User: The target is a metalloregulator ArsR/SmtB family transcription factor from Micrococcales.

Target sequence: MTRTLFPPETQAFLKALGSETRQSILFEFAAREALTVGEVAENCGIGQSTASEQLAIMHKGGLVTATRTGKRVHYRADPALMRAQMALLDDYLDRCCPPQPSSEAASQIEPNGTLSQNSVGSD

Starting minibinder: QNSIKKILIEIFIILLRIAKQLKKNPSEETKSTISELISIAIKLKRRLKGFDLDDAFKEFDKFLKEIQ

Structure prediction before any mutation:
């Protein structure tokens, strides 16, 4: 499976982002802090069972969190989790395709003048 | 109007950056991954039209032509 380059969390994140419907839902949270399944269905013009399925995928992918308030579940976008997934993508890049320690880095070697001078300015 | 739009912009930018780095070291696994990342980024670009992202969109469009 070529998609196994990423950890399972990152795969779920990318899957959740990989749908026009789920991206449309995510944009609704940019306008509103929290939404129920019914509100997502209404705002996005989809059925309630479809909205529930899409929100479950988004929850598994770390795009939204769910809070039960009595009989209802409210979903919220989770920017902290999204930023964490972005950090995992950066980490993958460093492992799979590390920065080239190319000739440009080597050409910056200072052959002389190791000057460790810490100026302590007090004014 | 909030941090979600900013996060989506950042996601678009990082997906392009990752795809560009993977292109430098091609393999069957990186080709499949690039295609997936580009598919996500295309969908994000549609939703992000109207934001001040002209430079990022130009770079994305240039990259698409390179992988054609």
């Amino acid at each position: 499976m070529t998609r196994t380059l990423f950890p399972p969390e990152t795969q779920a994140f990318l899957k959740a982002l990989g749908s026009e419907t789920r991206q449309s839902i995510l944009f609704e949270f940019a306008a509103r802090e929290a939404l129920t399944v019914g509100e997502v269905a209404e705002n996005c013009g989809i059925g309630q069972s479809t909205a529930s399925e899409q929100l479950a995928i988004m929850h598994k992918g770390g795009l939204v969190t769910a809070t039960r308030t009595g009989k209802r579940v409210h979903y919220r976008a989770d920017p902290a989790l999204m930023r964490a997934q972005m950090a995992l993508l950066d980490d993958y890049l460093d492992r799979c395709c590390p920065p080239q320690p190319s000739s440009e880095a080597a050409s910056q070697i200072e052959p002389n003048g190791t000057l460790s001078q810490n100026s302590v300015g007090s004014d | 109007q909030n941090s979600i739009k900013k996060i989506l912009i950042e996601i678009f930018i990082i997906l392009l950056r990752i795809a560009k780095q993977l292109k430098k070291n091609p393999s069957e696994e990186t080709k499949s991954t690039i295609s997936e990342l580009i598919s996500i980024a295309i969908k994000l670009k549609r939703r992000l039209k109207g934001f001040d992202l002209d430079d990022a969109f130009k770079e994305f469009d240039k990259f698409l032509k390179e992988i054609q």

Model: All structures and effects on binding here are a model's predictions, plausible estimates rather than measurements.

User: The first trial is E36K, in the binder's second helix. What does it do?

Model: Glu36 has no steady contact with the target, yet the substitution is predicted to be strongly deleterious, leaving no reliable pose. Lysine's positive charge may be unwelcome near the target's Lys15 and Arg3.

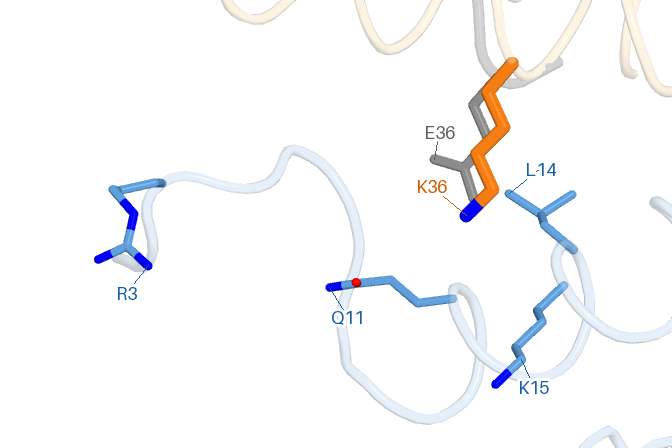
E36K near target Arg3, Gln11, Leu14 and Lys15, with the old side chain gray, the new one orange and target residues blue. Only one of the repeated predictions is pictured each time, with dashes for its possible hydrogen bonds; the discussion ignores those that don't recur across predictions.

User: What about T33I/I40L, in the same helix?

Model: Thr33 rests on target Leu5 and Phe6, while Ile40 lies against Leu14 and Leu17 and makes a backbone hydrogen bond with Gln23. The pair ranks far worse, with no dependable placement. Shape may matter as well as hydrophobicity, but either substitution could be responsible.

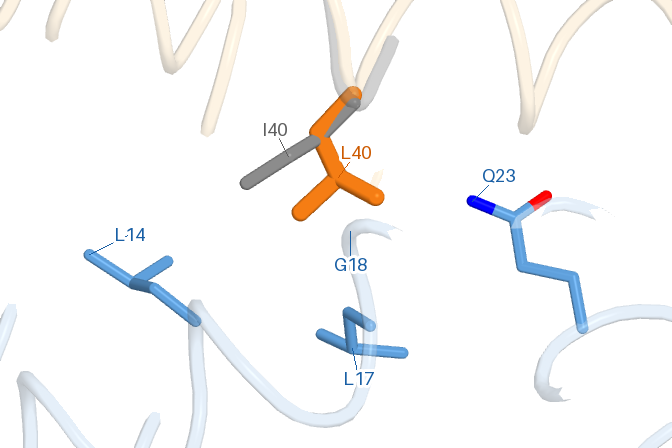
I40L, overlaid on the earlier pose, with target Leu14, Leu17, Gly18 and Gln23.

User: And I7E/T33Y?

Model: Ile7, in the first helix, packs against target Pro79, Met82 and Arg83, and Thr33 against Leu5 and Phe6. This comes out far behind in the prediction, without a convincing pose. Glutamate may be too polar for its patch, or tyrosine too bulky.

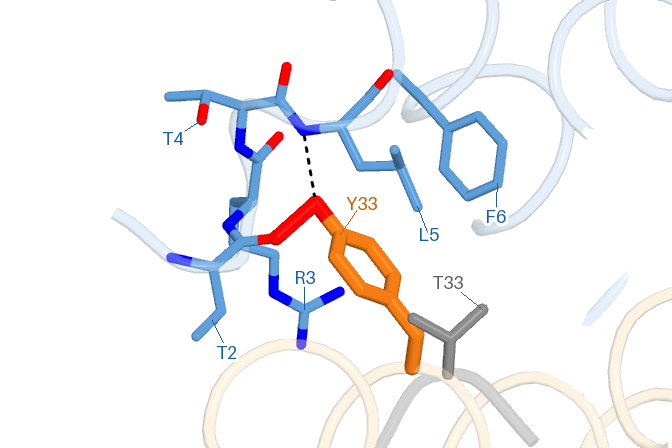
T33Y beside target residues Thr2 through Phe6.

User: What happens with R47K?

Model: Arg47, in the second helix, hydrogen-bonds to the backbone of target Glu20 and touches Gln23, Ser24 and Phe27. The substitution is predicted to improve binding greatly, and this design becomes the template for subsequent trials. Lys47 keeps the packing and forms a salt bridge with Glu20, while binder Glu29 reaches target Met1. The slimmer side chain may simply fit better.

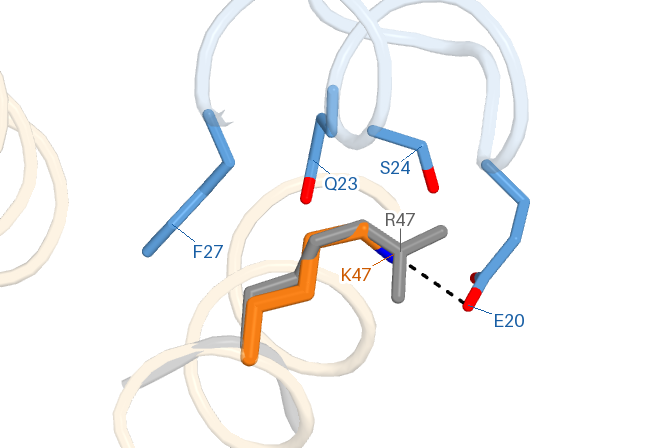
R47K with target Glu20, Gln23, Ser24 and Phe27.

User: How does Q1F/I4V compare with that template?

Model: At the binder's N-terminus, Gln1 grazes target Ala30, and Ile4 sits against Ala30, Ala77 and Pro79. The variant ranks much worse. Phe1 reaches target Arg32 and Glu33, while Val4 touches Phe29 and Ala30 but loses Ala77 and Pro79. Valine may be too short, though Phe1 could also be at fault.

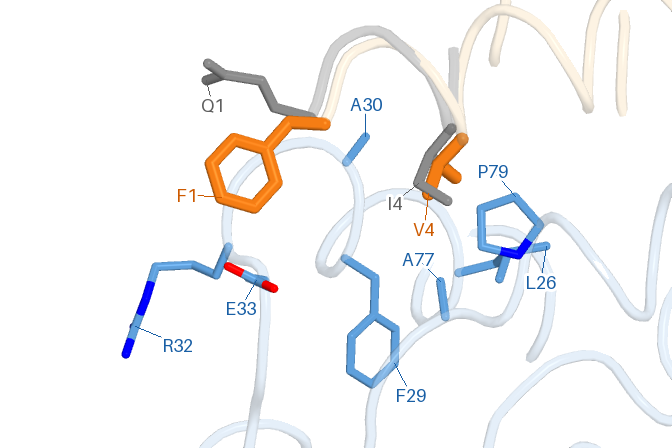
Q1F/I4V near target Phe29, Ala30, Arg32, Glu33, Ala77 and Pro79.

User: What does L37W do?

Model: Leu37, midway along the second helix, packs against target Leu14. The substitution is predicted to impair binding severely, and no trustworthy pose emerges. The large indole ring probably cannot fit where leucine does.

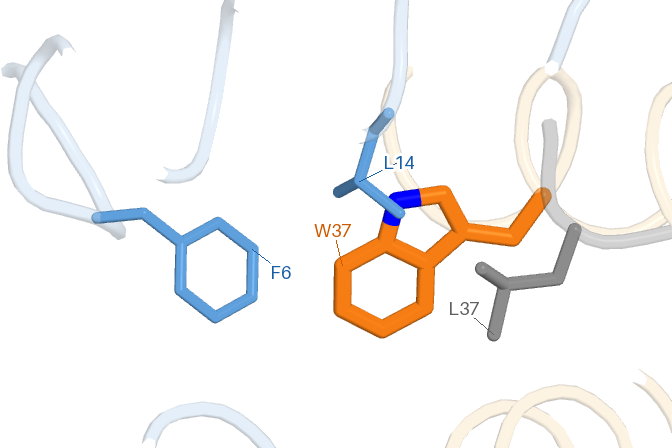
L37W with target Phe6 and Leu14.

User: And T33V/K47N?

Model: Thr33 touches target Thr2, Leu5 and Phe6; Lys47 pairs with Glu20 and lies along Gln23, Ser24 and Phe27. The combination is predicted to be neutral, so the template stays. Val33 keeps only Leu5, while Asn47 hydrogen-bonds to Gln23 and still touches Phe27. Unless the effects cancel, the salt bridge is dispensable, suggesting that lysine's advantage over arginine involves fit.

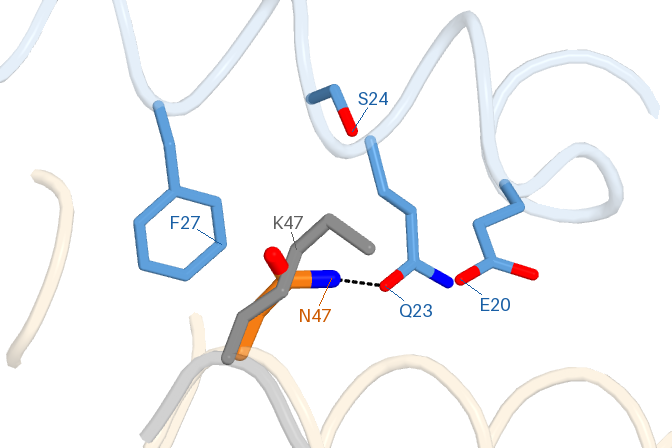
K47N with target Glu20, Gln23, Ser24 and Phe27.

User: How does I4F/E29M fare?

Model: Ile4 contacts target Ala30, Ala77 and Pro79, and Glu29, early in the second helix, contacts Met1 and Leu5. The pair is predicted to be highly deleterious, with the binder's placement uncertain. Phenylalanine may overfill the space that isoleucine occupies, although Met29 cannot be ruled out.

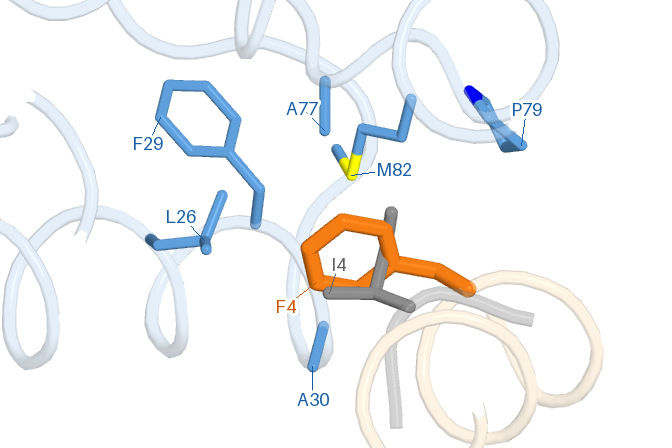
I4F among target Leu26, Phe29, Ala30, Ala77, Pro79 and Met82.

User: What about E10R/L48A?

Model: Glu10, in the first helix, forms a salt bridge with target Arg83 and touches Met86; Leu48, in the second, only brushes Phe27. This comes out behind in the prediction. Arg10 keeps Met86 but loses the salt bridge, and Ala48 still skims Phe27. Placing like charges together is the likelier cause, though it is not isolated.

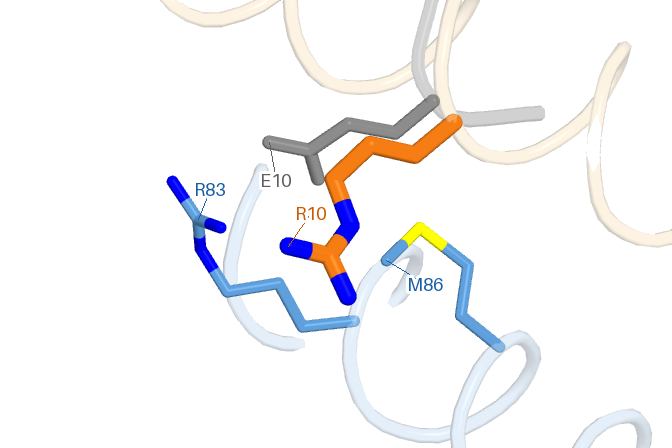
E10R with target Arg83 and Met86.

User: And Q21R/E36Q?

Model: Gln21, late in the first helix, rests on target Leu93, while Glu36 in this template lightly touches Leu14. The pair is predicted to be beneficial and becomes the template. Arg21 keeps Leu93 and adds a salt bridge with Asp94, and Gln36 settles against Leu14. Both the charge pairing and a neutral residue beside leucine could contribute.

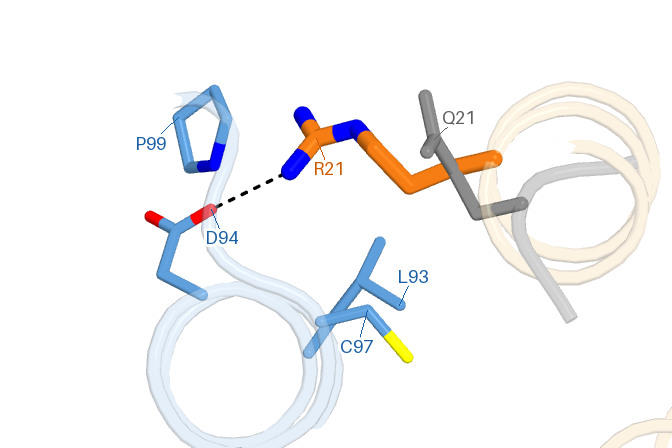
Q21R with target Leu93, Asp94, Cys97 and Pro99.

User: What does R21E/L37A do?

Model: Arg21 engages target Leu93 and Asp94, and Leu37 meets Leu14. The variant ranks far worse and yields no credible pose. Glutamate would be expected to repel Asp94, and alanine to leave a gap beside Leu14; either might suffice.

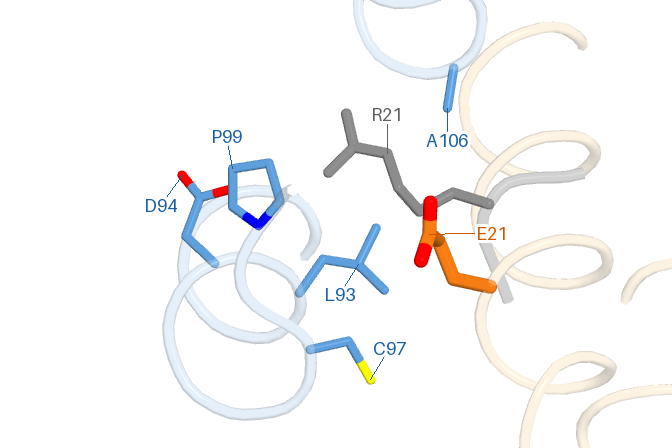
R21E near target Leu93, Asp94, Cys97 and Pro99.

User: How about I14T/K43L?

Model: Ile14, in the first helix, touches target Met86 and Asp90, and Lys43, in the second, lies against Glu20. The prediction puts this pair ahead, making it the template. Thr14 keeps only Met86, Leu43 covers Ser19 and Glu20, and binder Arg21 gains Pro99 and a hydrogen bond to the backbone of Cys97. Leucine may pack better, or threonine may better suit the nearby aspartate.

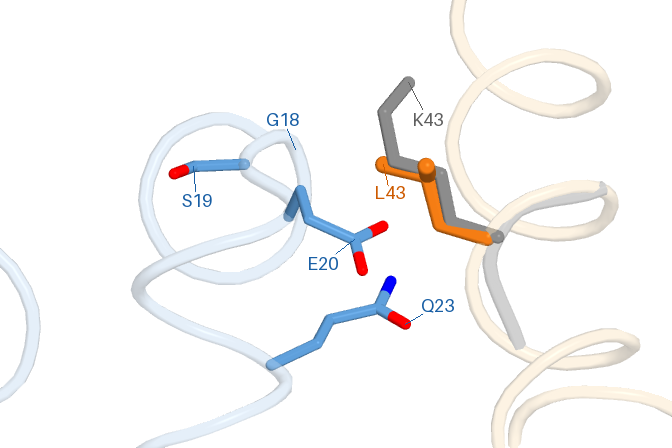
K43L with target Gly18, Ser19, Glu20 and Gln23.

User: And L43I/F51P?

Model: Leu43 lies on target Ser19 and Glu20, while Phe51, in a binder loop, has no lasting target contact. The variant ranks about level, and the template is retained. Ile43 adds Gln23, binder Lys47 loses Ser24, and Pro51 stays off the interface. Either aliphatic shape seems acceptable at position 43.

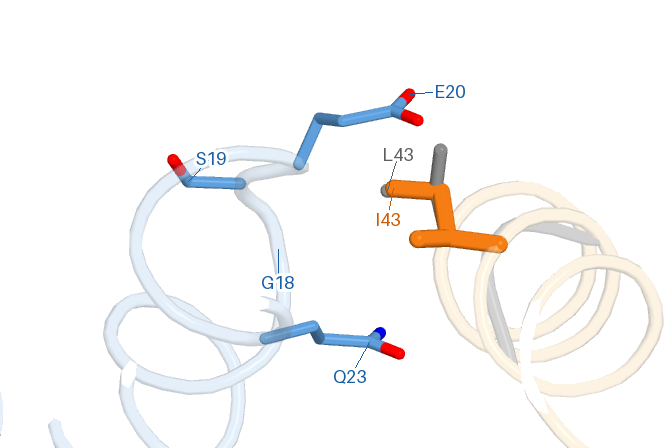
L43I, from L43I/F51P, with target Gly18, Ser19, Glu20 and Gln23.

User: What happens with L15I/L37E?

Model: Leu15, in the first helix, makes faint contact with target Leu14 and Leu89, and Leu37 packs against Leu14. Binding is predicted to be badly impaired. Ile15 has no steady target contact, and Glu37 merely grazes Phe6 and Leu14. Together with the tryptophan and alanine variants, this suggests that position 37 needs a medium-sized hydrophobic residue, though Ile15 may contribute.

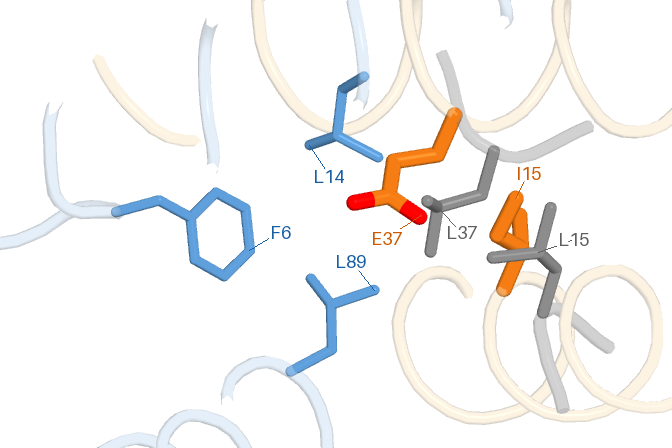
L15I/L37E with target Phe6, Leu14 and Leu89.

User: What about I38V/L43I?

Model: Ile38, in the second helix, makes no consistent target contact, and Leu43 touches target Ser19 and Glu20. The pair is predicted to be neutral and is not carried forward. Val38 remains out of contact and Ile43 again adds Gln23, so that extra contact apparently brings little.

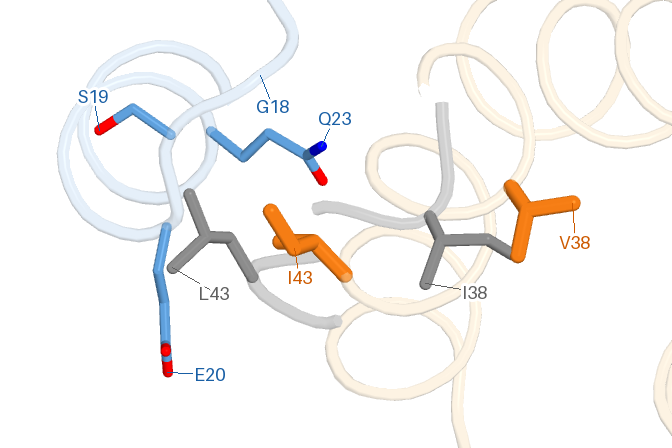
I38V/L43I, with target Gly18, Ser19, Glu20 and Gln23 drawn.

User: And I18T/F51I?

Model: Ile18, in the first helix, sits on target Leu89 and Leu93, while Phe51 is off the interface. The variant comes out roughly even in the prediction, leaving the template unchanged. Thr18 keeps both leucines, perhaps because it is branched like isoleucine. Ile51 finds no steady partner, and binder Lys5 loses target Ala30.

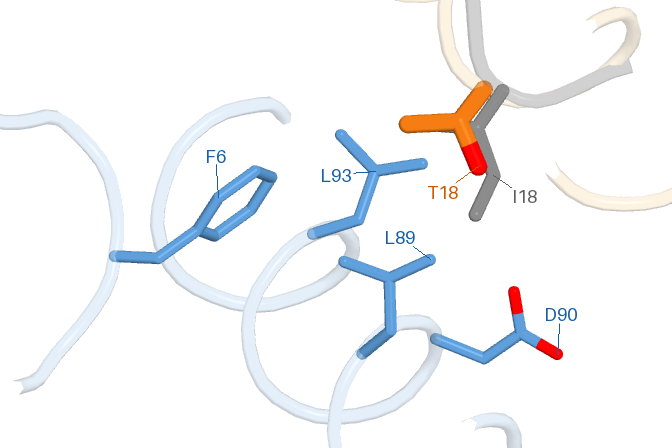
I18T with target Phe6, Leu89, Asp90 and Leu93.

User: How does K5N/N25Y do?

Model: Lys5, in the first helix, touches target Ala30, and Asn25, in the loop between the helices, touches Cys97. The pair is predicted to improve binding and becomes the template. Asn5 only brushes Phe27 and Ala30, whereas Tyr25 packs against Cys97, Pro98 and Pro101 and hydrogen-bonds to the backbone of Pro98. Binder Arg21 and Leu22 also gain packing with Cys97. Aromatic rings pair well with prolines, making tyrosine the likelier contributor, though it is not tested alone.

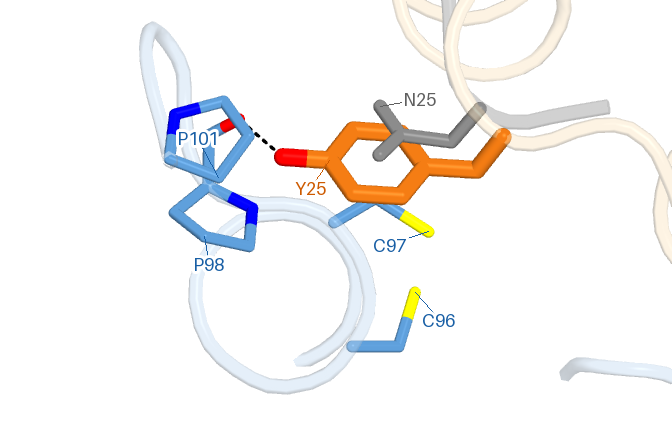
N25Y with target Cys96, Cys97, Pro98 and Pro101.

User: And R21N/L44N?

Model: Arg21 spans target Leu93, Cys97, Pro98 and Pro99, pairing with Asp94 and the backbone of Cys97. Leu44, in the second helix, packs against Gln23 and makes a backbone hydrogen bond with it. The variant ranks far worse, with no reliable pose, so the template stands. Asparagine lacks both arginine's reach and charge and leucine's nonpolar surface, and either loss could explain this.

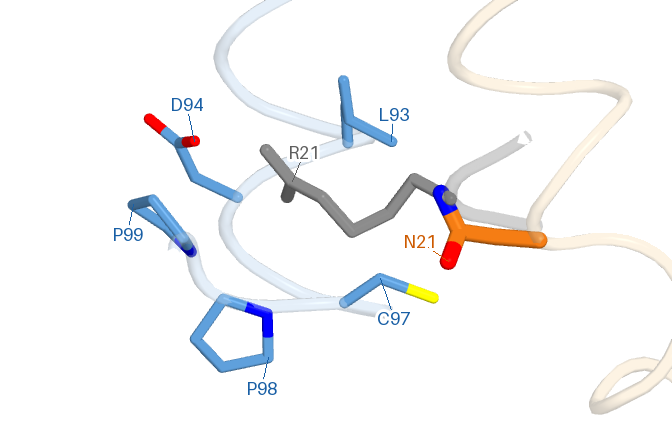
R21N with target Leu93, Asp94, Cys97, Pro98 and Pro99.

User: Which design is best overall?

Model: It is the one carrying K5N/I14T/Q21R/N25Y/E36Q/K43L/R47K, which ranks far better than the start and has a confidently predicted interface.

Final sequence: QNSINKILIEIFITLLRIAKRLKKYPSEETKSTISQLISIAILLKRKLKGFDLDDAFKEFDKFLKEIQ

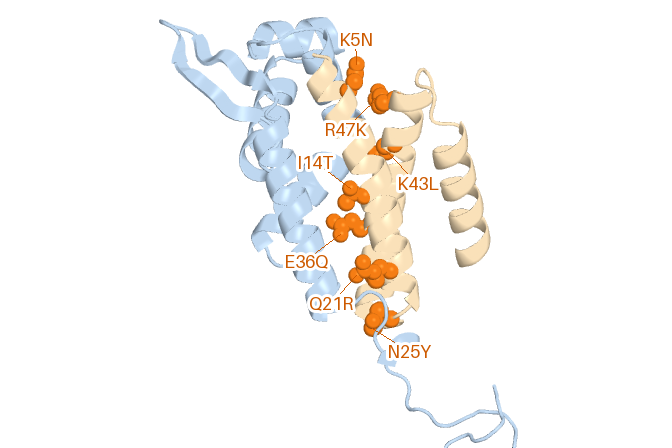
The whole final complex, with the target pale blue, the binder pale orange and side chains that differ from the start as orange spheres.

User: What does this target want from a binder?

Model: The predictions favor medium-sized aliphatic side chains at the heart of the interface. Binder Ile4 and Ile7 cover the target surface around Ala30, Pro79 and Met82, Ile11 meets Leu17 and Met86, Leu37 and Ile40 lie against Leu14, and Leu44 meets Gln23.

Around these, they favor complementary charges: binder Glu10 with target Arg83, Arg17 with Asp90, Arg21 with Asp94 and Arg46 with Glu20, although positions 11, 17 and 46 are never varied. Binder Tyr25 appears to suit the target's proline-rich stretch, and neutral Gln36 hydrogen-bonds to target Gln11. Lysine is preferred to arginine at binder position 47, where it ends up hydrogen-bonding to target Ser24 instead of pairing with Glu20. Threonine is accommodated at binder positions 14 and 18, leucine or isoleucine at 43, and a small branched residue at 33.

The clearest things to avoid in the binder are lysine at 36 and tryptophan at 37, each predicted to be strongly deleterious alone. Paired substitutions also caution against resizing Ile4, making Ile7 or Leu37 acidic, reversing the charge of Glu10 or Arg21, and shortening Arg21 or Leu37.